# Side-chain substitutions in a nanobody directed at a LuxR-related regulator

A protein surface that mixes aromatic rings, carboxylates and exposed backbone asks two things of a binder: to cover the nonpolar groups, and to leave the polar ones either solvated or paired. Here that problem is posed by a set of strands and an adjoining loop on a LuxR C-terminal-related transcriptional regulator from Methylicorpusculum, possibly one domain of the full protein. The binder is a 112-residue nanobody (VHH). All structures and effects on binding are computational predictions, not measurements.

Target sequence: MSSSCLNLLLLSYGHDPFEGYDGLQRHDFEIQRYRLTPDFTCGADFSAFNLVGLDGLMPSESILELLQTQQKTETSKFIIFNLQENIQNAVNYLQAGARGILTGKHEQQEVADIFQAVHQGAIYIDNDVAQKLAMRHIKKILEPFDTLSSREFDVFCLIAEDFPITYIANQLTISLKTVFNCQTAIRRKLNVQHNEQFKLIAKNNGLI

Starting nanobody: EVQLVESGGGLVQAGGSLRLSCVASGIDVEDTIMAWYRQPPGNERDWVATIIGDKTSYADSVKGRFTVSRDNAKNTLYLQMNSLEPEDTATYYCWDELKSIWGQGTLVTVSS

Predicted structure:
Amino acid sequence: MSSSCLNLLLLSYGHDPFEGYDGLQRHDFEIQRYRLTPDFTCGADFSAFNLVGLDGLMPSESILELLQTQQKTETSKFIIFNLQENIQNAVNYLQAGARGILTGKHEQQEVADIFQAVHQGAIYIDNDVAQKLAMRHIKKILEPFDTLSSREFDVFCLIAEDFPITYIANQLTISLKTVFNCQTAIRRKLNVQHNEQFKLIAKNNGLI
Amino acid sequence: EVQLVESGGGLVQAGGSLRLSCVASGIDVEDTIMAWYRQPPGNERDWVATIIGDKTSYADSVKGRFTVSRDNAKNTLYLQMNSLEPEDTATYYCWDELKSIWGQGTLVTVSS
């Protein structure tokens, strides 16, 4: 028997990196493609699709809402493509149930293999994101960051990347008070007086 | 301007059938995600059926009785409603998911 045919839904917000990929449209996948508009709100039931591709150029809150809404059926696997350069978003999407994270262009057969693997239960993460995630976790267990809790380290990285406090609280699903307490603990543990020093420490240690 | 116009509603006895139509203008129904919703008297709108490409899905309360379909040449979405029950009494709305546009609705009344 030839490979099973899978129902694939692709929702693009910007450029569709899979345009023209014949292998996705022939015997491997039945594909429906739609271009989202800025007014898009989604209440649709995607359970008829084995795989759903969501454009990472969408606002992260919209992606998270879609993932959470669709998780209750557990019939569809979700893949984020065109991921913006913010590895905390990759973590958040994976935690919310995404099983594929793509940032770049891939050859047609590679895309087909990725989507098939995700359908079969694999988690796929593009190498550049996977390397950043791995390096971030390695640095967390090394001096000077080994004294930080996991939460404190996440807050440190976001402050070092110049994100506002309200954004940090929202991204980590914690209170502003908790962000403030983390900042105080980070300053004490890293022996610095001001948050402005976090960026220099992160650069000196290869985090940014 | 995008417009969705429903028709085909009316009074029908329990066990009967109706076919609703939704004619679109300003968009092609094949290029968007179309759905039917219904609003029973005094209640909120409930999802009924969705068509995405050639795939359909249905609320549990209507599975096996209702069929959504599309005629691209007529730019029309259909809802075939069979084995109607008084609980199916509602105003039925056509919905364009990607444009977030509702039709004006068509009333279906199912008498016992």

Residues are numbered sequentially along each chain, without an antibody numbering scheme. Each step makes one substitution in the best design so far, initially the starting nanobody, and is compared with that design.

## The aromatic patch and the neighboring loop

Step 1 is I33A, in the binder's CDR1, where the isoleucine rests against target Y34. Binding is predicted to suffer, and I33 stays. The variant has no reliable pose from which to read new contacts. Alanine probably falls short of the tyrosine ring, leaving a gap where isoleucine supplies nonpolar surface.

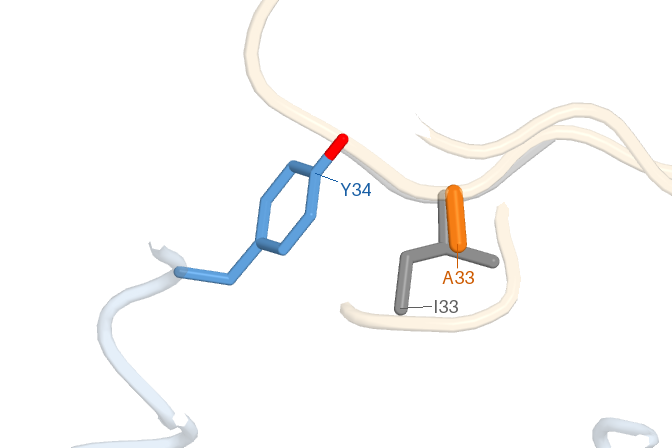
I33A beside target Y34, with the variant laid onto the earlier design's pose and, as in all close-ups, the old side chain gray, the new one orange and target residues blue. In every panel, a dashed line is a polar contact in that particular model; some don't hold up in repeat predictions, and the text doesn't count them.

Step 2, I52L, alters a CDR2 residue that lies against target Y34, F46 and F49. The variant is computed to be worse than the best design so far and is dropped. Its placement on the target is uncertain. Leucine matches isoleucine in size and hydrophobicity but branches one carbon farther out, which suggests that shape matters among these rings.

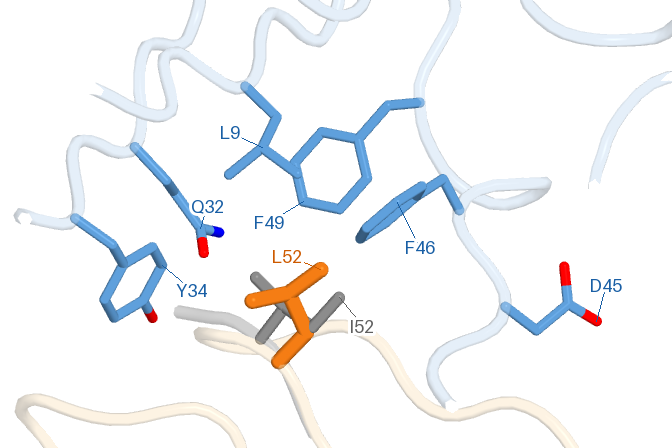
I52L with target Y34, F46, F49 and their neighbors.

Step 3 introduces E97F in CDR3, where the glutamate contacts target C42. Modelled binding moves downward, so the glutamate is retained. No dependable complex emerges. One possibility is that a rigid phenyl ring is too bulky to lie along this part of the target loop.

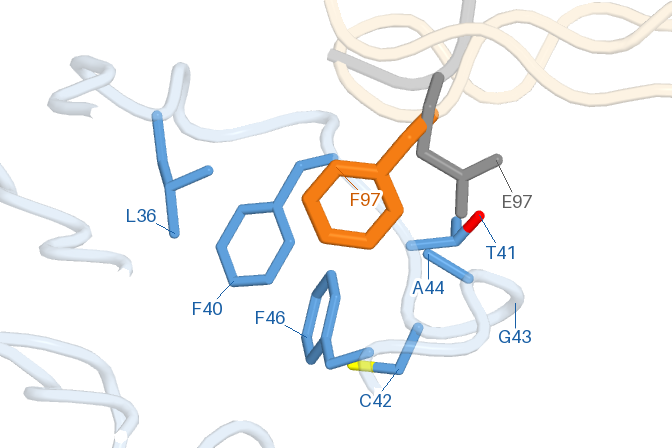
E97F and the target loop, including F40, T41, C42 and A44.

Step 4 is S100D, at a CDR3 serine that hydrogen-bonds to the backbone of target D39. The substitution is predicted to disfavor binding and is set aside. Without a trustworthy pose, the reason can only be inferred: aspartate lacks the serine's hydroxyl donor and would bring negative charge close to an acidic target residue.

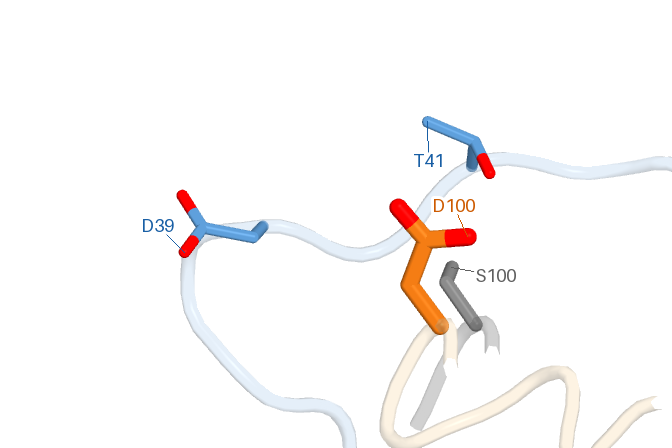
S100D near target D39 and T41.

Step 5, G53L, adds a side chain to a CDR2 glycine whose backbone hydrogen-bonds to target Y34. Introducing leucine lowers the expected affinity, and the glycine stays. The variant cannot be positioned with confidence. A backbone hydrogen bond requires a close approach, which a large side chain could obstruct.

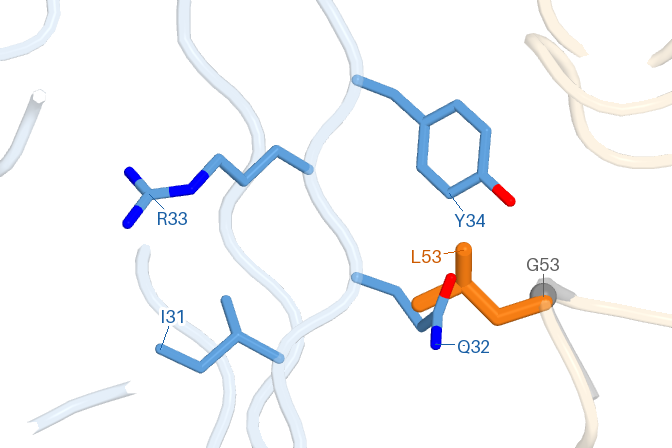
G53L, laid onto the earlier design's pose, beside target residues I31 through Y34.

Step 6 is L98R. This CDR3 leucine contacts target Y34 and F40, and its backbone hydrogen-bonds to target T37. The computed effect is unfavorable, and arginine is not adopted. The resulting pose is too uncertain to interpret, but placing a charged guanidinium group in an aromatic environment would plausibly carry a desolvation cost.

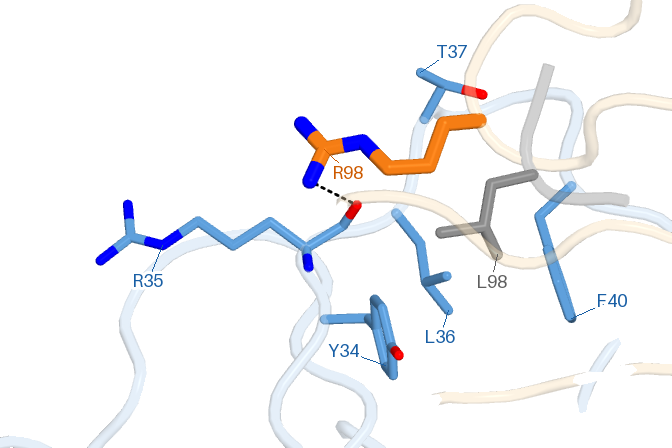
L98R among target Y34, R35, L36, T37 and F40.

Step 7, I52M, returns to the binder isoleucine that meets target Y34, F46 and F49. Predicted binding suffers, leaving I52 in place. Again there is no well-defined complex. Methionine and leucine are both hydrophobic and both lack a branch at the beta carbon, so the two results suggest that the patch prefers isoleucine's particular shape.

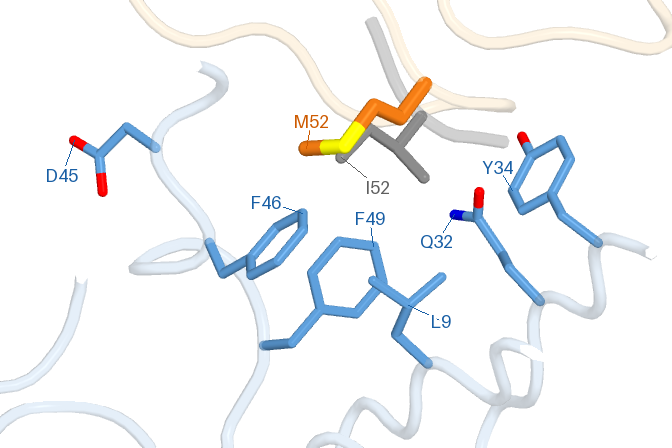
I52M with target L9, Y34, F46, F49 and nearby residues.

## The acidic residues and backbone opposite CDR2

Step 8 makes S57A in CDR2, where the serine only grazes target D45. The model places this variant below the best design so far, and it is discarded. It yields no reliable pose, and so faint a starting contact does not explain the loss. The hydroxyl may be useful near the carboxylate, or may help to hold the CDR2 conformation.

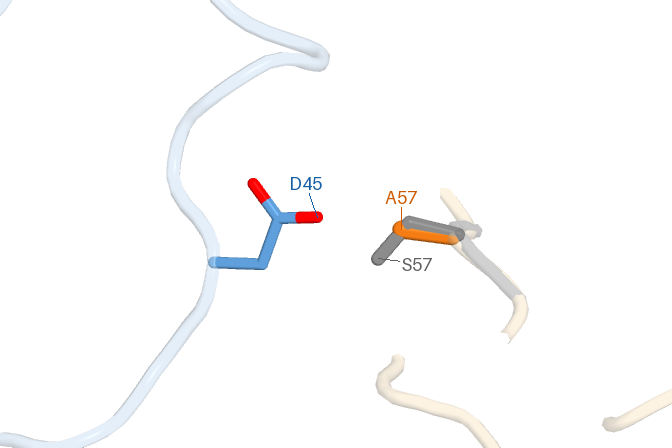
S57A near target D45, with the variant laid onto the earlier design's pose.

Step 9 is D54N, at a CDR2 aspartate close to the like-charged target E30. Modelled binding moves neither up nor down to any clear degree, and D54 is kept. The asparagine hydrogen-bonds to E30, replacing an apparent repulsion with an attraction. The original clash may cost little because of solvent screening, or because binder K55 already forms a salt bridge with E30.

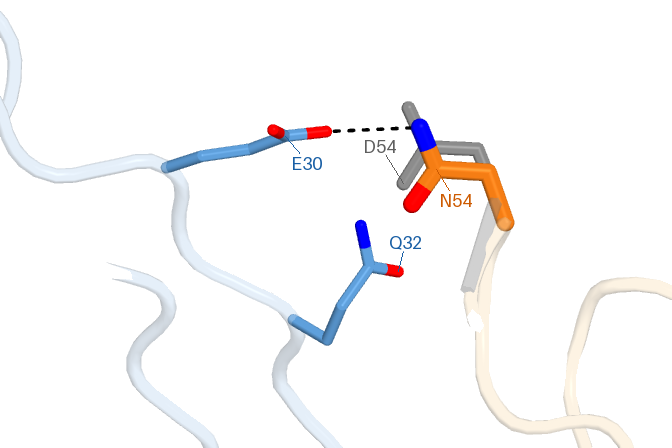
D54N with target E30 and Q32.

Step 10, G53S, places a small polar side chain at the binder position whose backbone bonds to target Y34. This is predicted to disfavor binding and is not carried forward. No credible pose is obtained. Since serine and leucine both do worse, the position may have no room for a side chain, or may need backbone angles that glycine adopts most easily.

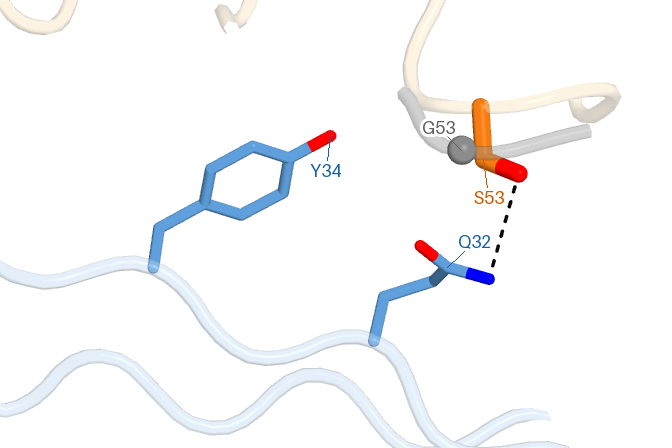
G53S beside target Q32 and Y34.

## CDR3 along the target loop

Step 11 is E97L, replacing the binder glutamate that contacts target C42. The substitution lowers the computed affinity, so the starting nanobody remains the best design so far. The variant's binding mode is unresolved. As with phenylalanine, a side chain that is broad near the backbone may crowd the target loop, and removing the charge is evidently not sufficient.

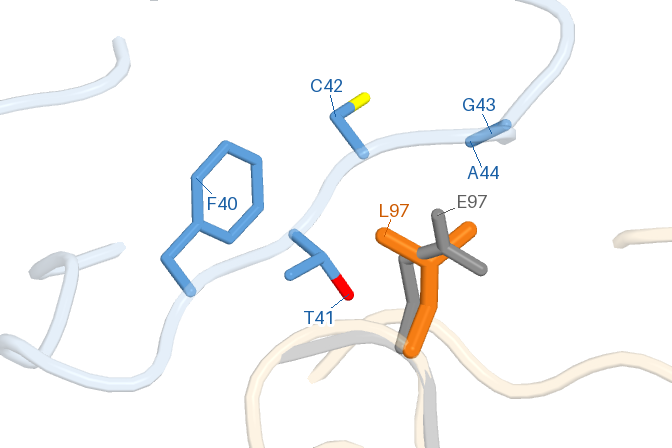
E97L, laid onto the earlier design's pose, along target residues F40 through A44.

Step 12, L98I, changes the branching of the binder residue that contacts target Y34 and F40 and bonds through its backbone to target T37. The predicted effect is favorable, and this variant becomes the best design so far. I98 keeps the Y34 contact and the T37 hydrogen bond, while its side chain now meets target L36 instead of F40. Beta branching may fit this nonpolar surface better, or may steady an extended CDR3 backbone. Together with L98R, the result points to an aliphatic residue here.

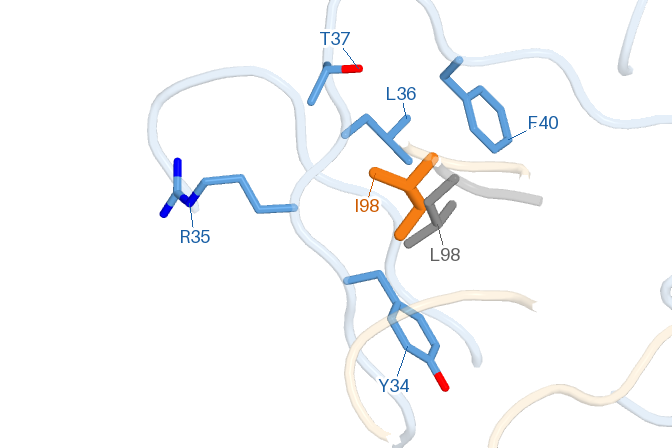
L98I with target Y34, L36, T37 and F40.

Step 13 applies E97A to the design carrying I98. In that complex, the binder glutamate contacts target C42 and A44 and shares a backbone-to-backbone hydrogen bond with target T41. Binding is predicted to improve, and A97 is carried forward. Alanine gives up the side-chain contacts but retains the bond to T41. Elsewhere, binder W95 comes against T41, binder T50 hydrogen-bonds to the backbone of target D45, and binder S57 hydrogen-bonds to D45 as well. Binder S100 loses its bond to the backbone of target D39. A small side chain probably lets the surfaces settle together, a reading consistent with the earlier losses for phenylalanine and leucine.

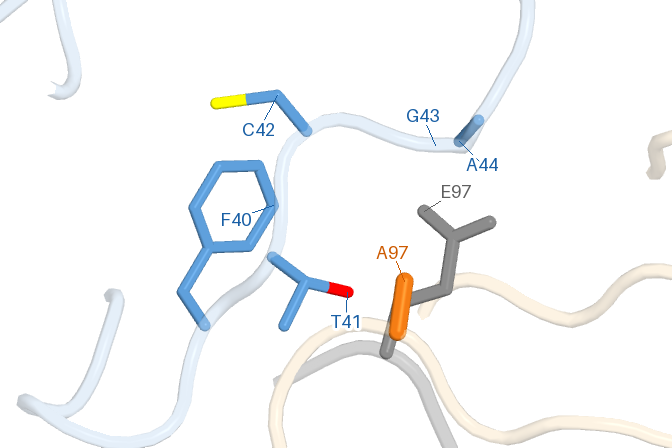
E97A along target F40, T41, C42, G43 and A44.

## CDR2 around the target aspartate

Step 14 is T56I, at a CDR2 threonine in marginal contact with target A48. The variant is computed to be far worse than the best design so far and is rejected. The pose shifts, and I56 merely brushes target Q32. Binder D31 gains a backbone hydrogen bond to target Y34, while binder W47 and I52 gain contacts with target A48 and Q32, respectively. However, binder Y37 and T50 lose their hydrogen bonds to the backbone of target G43 and D45, and W47 leaves D45. The loosened hold on the target loop may account for the loss, although the contacts do not show why this peripheral substitution moves the binder.

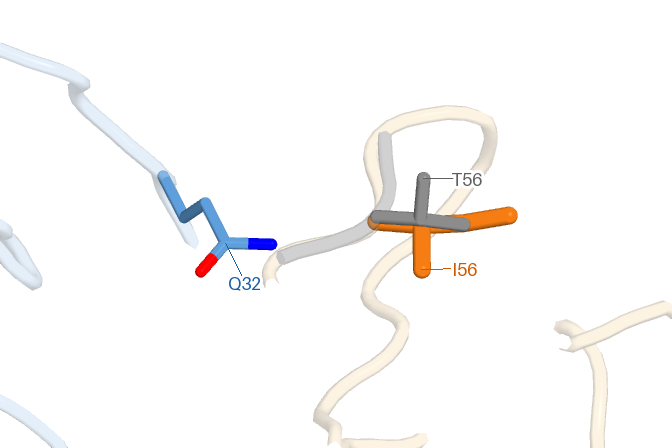
T56I near target Q32, with the old binder laid onto the new pose.

Step 15, T50N, alters the CDR2 threonine that hydrogen-bonds to the backbone of target D45. Modelled binding moves upward, and N50 joins I98 and A97 in the best design so far. Asparagine preserves the hydrogen bond and also lies against target A44 and D45. Further contacts form between binder S57 and target D45, binder A97 and target F40, and binder I98 and target T37. Those of binder I52 with target L9 and binder S100 with target D39 disappear. The longer amide side chain likely fills space against the loop while still satisfying its backbone.

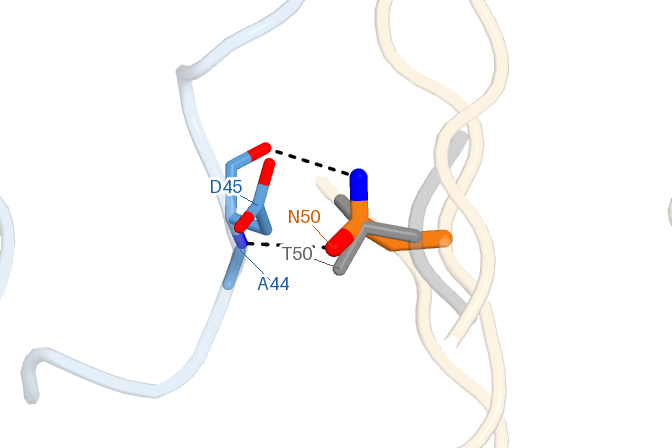
T50N against target A44 and D45.

## CDR3 and CDR2 at the loop surface

Step 16 is A97R. The binder alanine now rests on target F40 and keeps its backbone-to-backbone bond with target T41. The substitution is predicted to disfavor binding strongly, and A97 stays. The nanobody adopts a different pose, in which R97 hydrogen-bonds to target S60, forms a salt bridge with target E61 and contacts target Y167. These interactions lie away from the original site and do not make up for leaving it. Arginine is probably too large for the close approach that alanine permits.

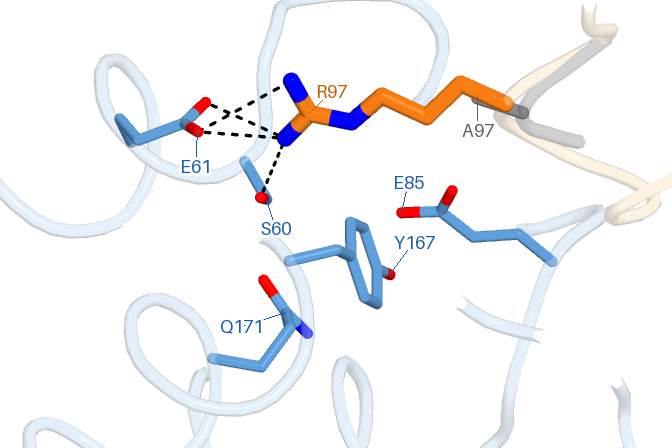
A97R near target S60, E61 and Y167, with the old binder laid onto the new pose.

Step 17, K99H, replaces a CDR3 lysine that only skims target T37 and D39. The expected affinity is essentially unchanged, so K99 is retained. Histidine makes the same faint contacts, and binder A97 no longer rests on target F40. Position 99 seems to contribute little directly, despite the nearby target carboxylate.

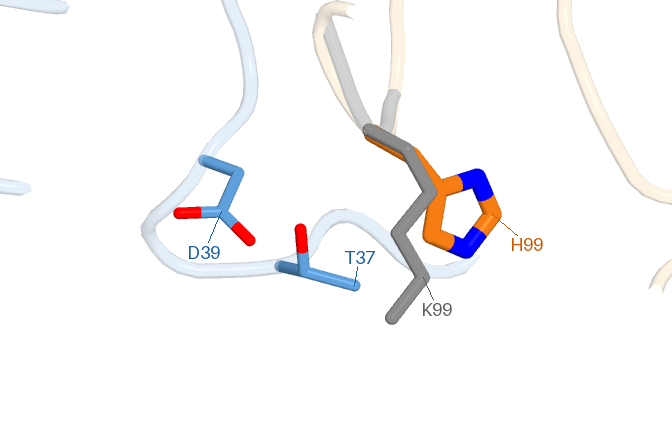
K99H beside target T37 and D39.

Step 18 is S57T, at the binder serine that now both contacts and hydrogen-bonds to target D45. The computed effect is about neutral, and serine is kept. T57 lies against target D45 and A48 but lacks the hydrogen bond, so added packing may offset the lost polar interaction. That particular bond appears dispensable, and the earlier loss with alanine, in a different background, cannot simply be assigned to it.

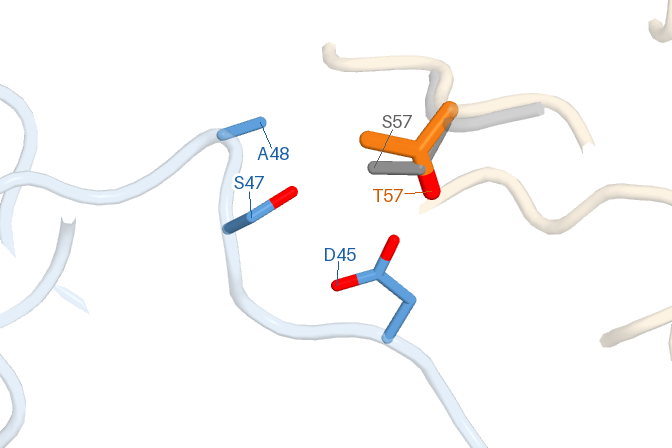
S57T with target D45, S47 and A48.

## What the target asks of a binder

The best design overall carries T50N, E97A and L98I. It is predicted to bind far better than the starting nanobody, and its interface is modelled with confidence.

Final nanobody: EVQLVESGGGLVQAGGSLRLSCVASGIDVEDTIMAWYRQPPGNERDWVANIIGDKTSYADSVKGRFTVSRDNAKNTLYLQMNSLEPEDTATYYCWDAIKSIWGQGTLVTVSS

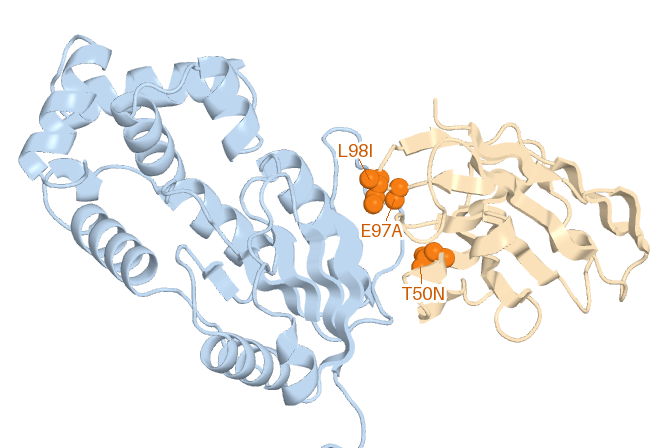
The whole final complex, with the target pale blue, the binder pale orange and the side chains that differ from the start shown as orange spheres.

On the aromatic patch, the predictions favor isoleucine at binder positions 33, 52 and 98. All meet target Y34, with I52 extending to F46 and F49 and I98 to L36 and T37. Glycine is preferred at binder position 53, where the backbone bonds to Y34.

Along the target loop, they favor compact residues that allow backbone pairing. Binder A97 pairs with target T41, binder I98 with target F40, and the amide of binder N50 bonds to the backbone of target D45. Small hydroxyl-bearing residues suit binder positions 57 and 100, beside D45 and T41. Binder Y37, W47 and W95 also hold the loop, and binder K55 pairs with target E30, although these positions are untested.

The predictions argue against bulk at binder position 97, either tested side chain at 53, truncation at 33 or 57, leucine or methionine at 52, isoleucine at 56, arginine at 98 and aspartate at 100. The charge-removing substitutions at 54 and 99 make little computed difference. Overall, the modelled site rewards precise aliphatic shape and close backbone contact more than added size or charge.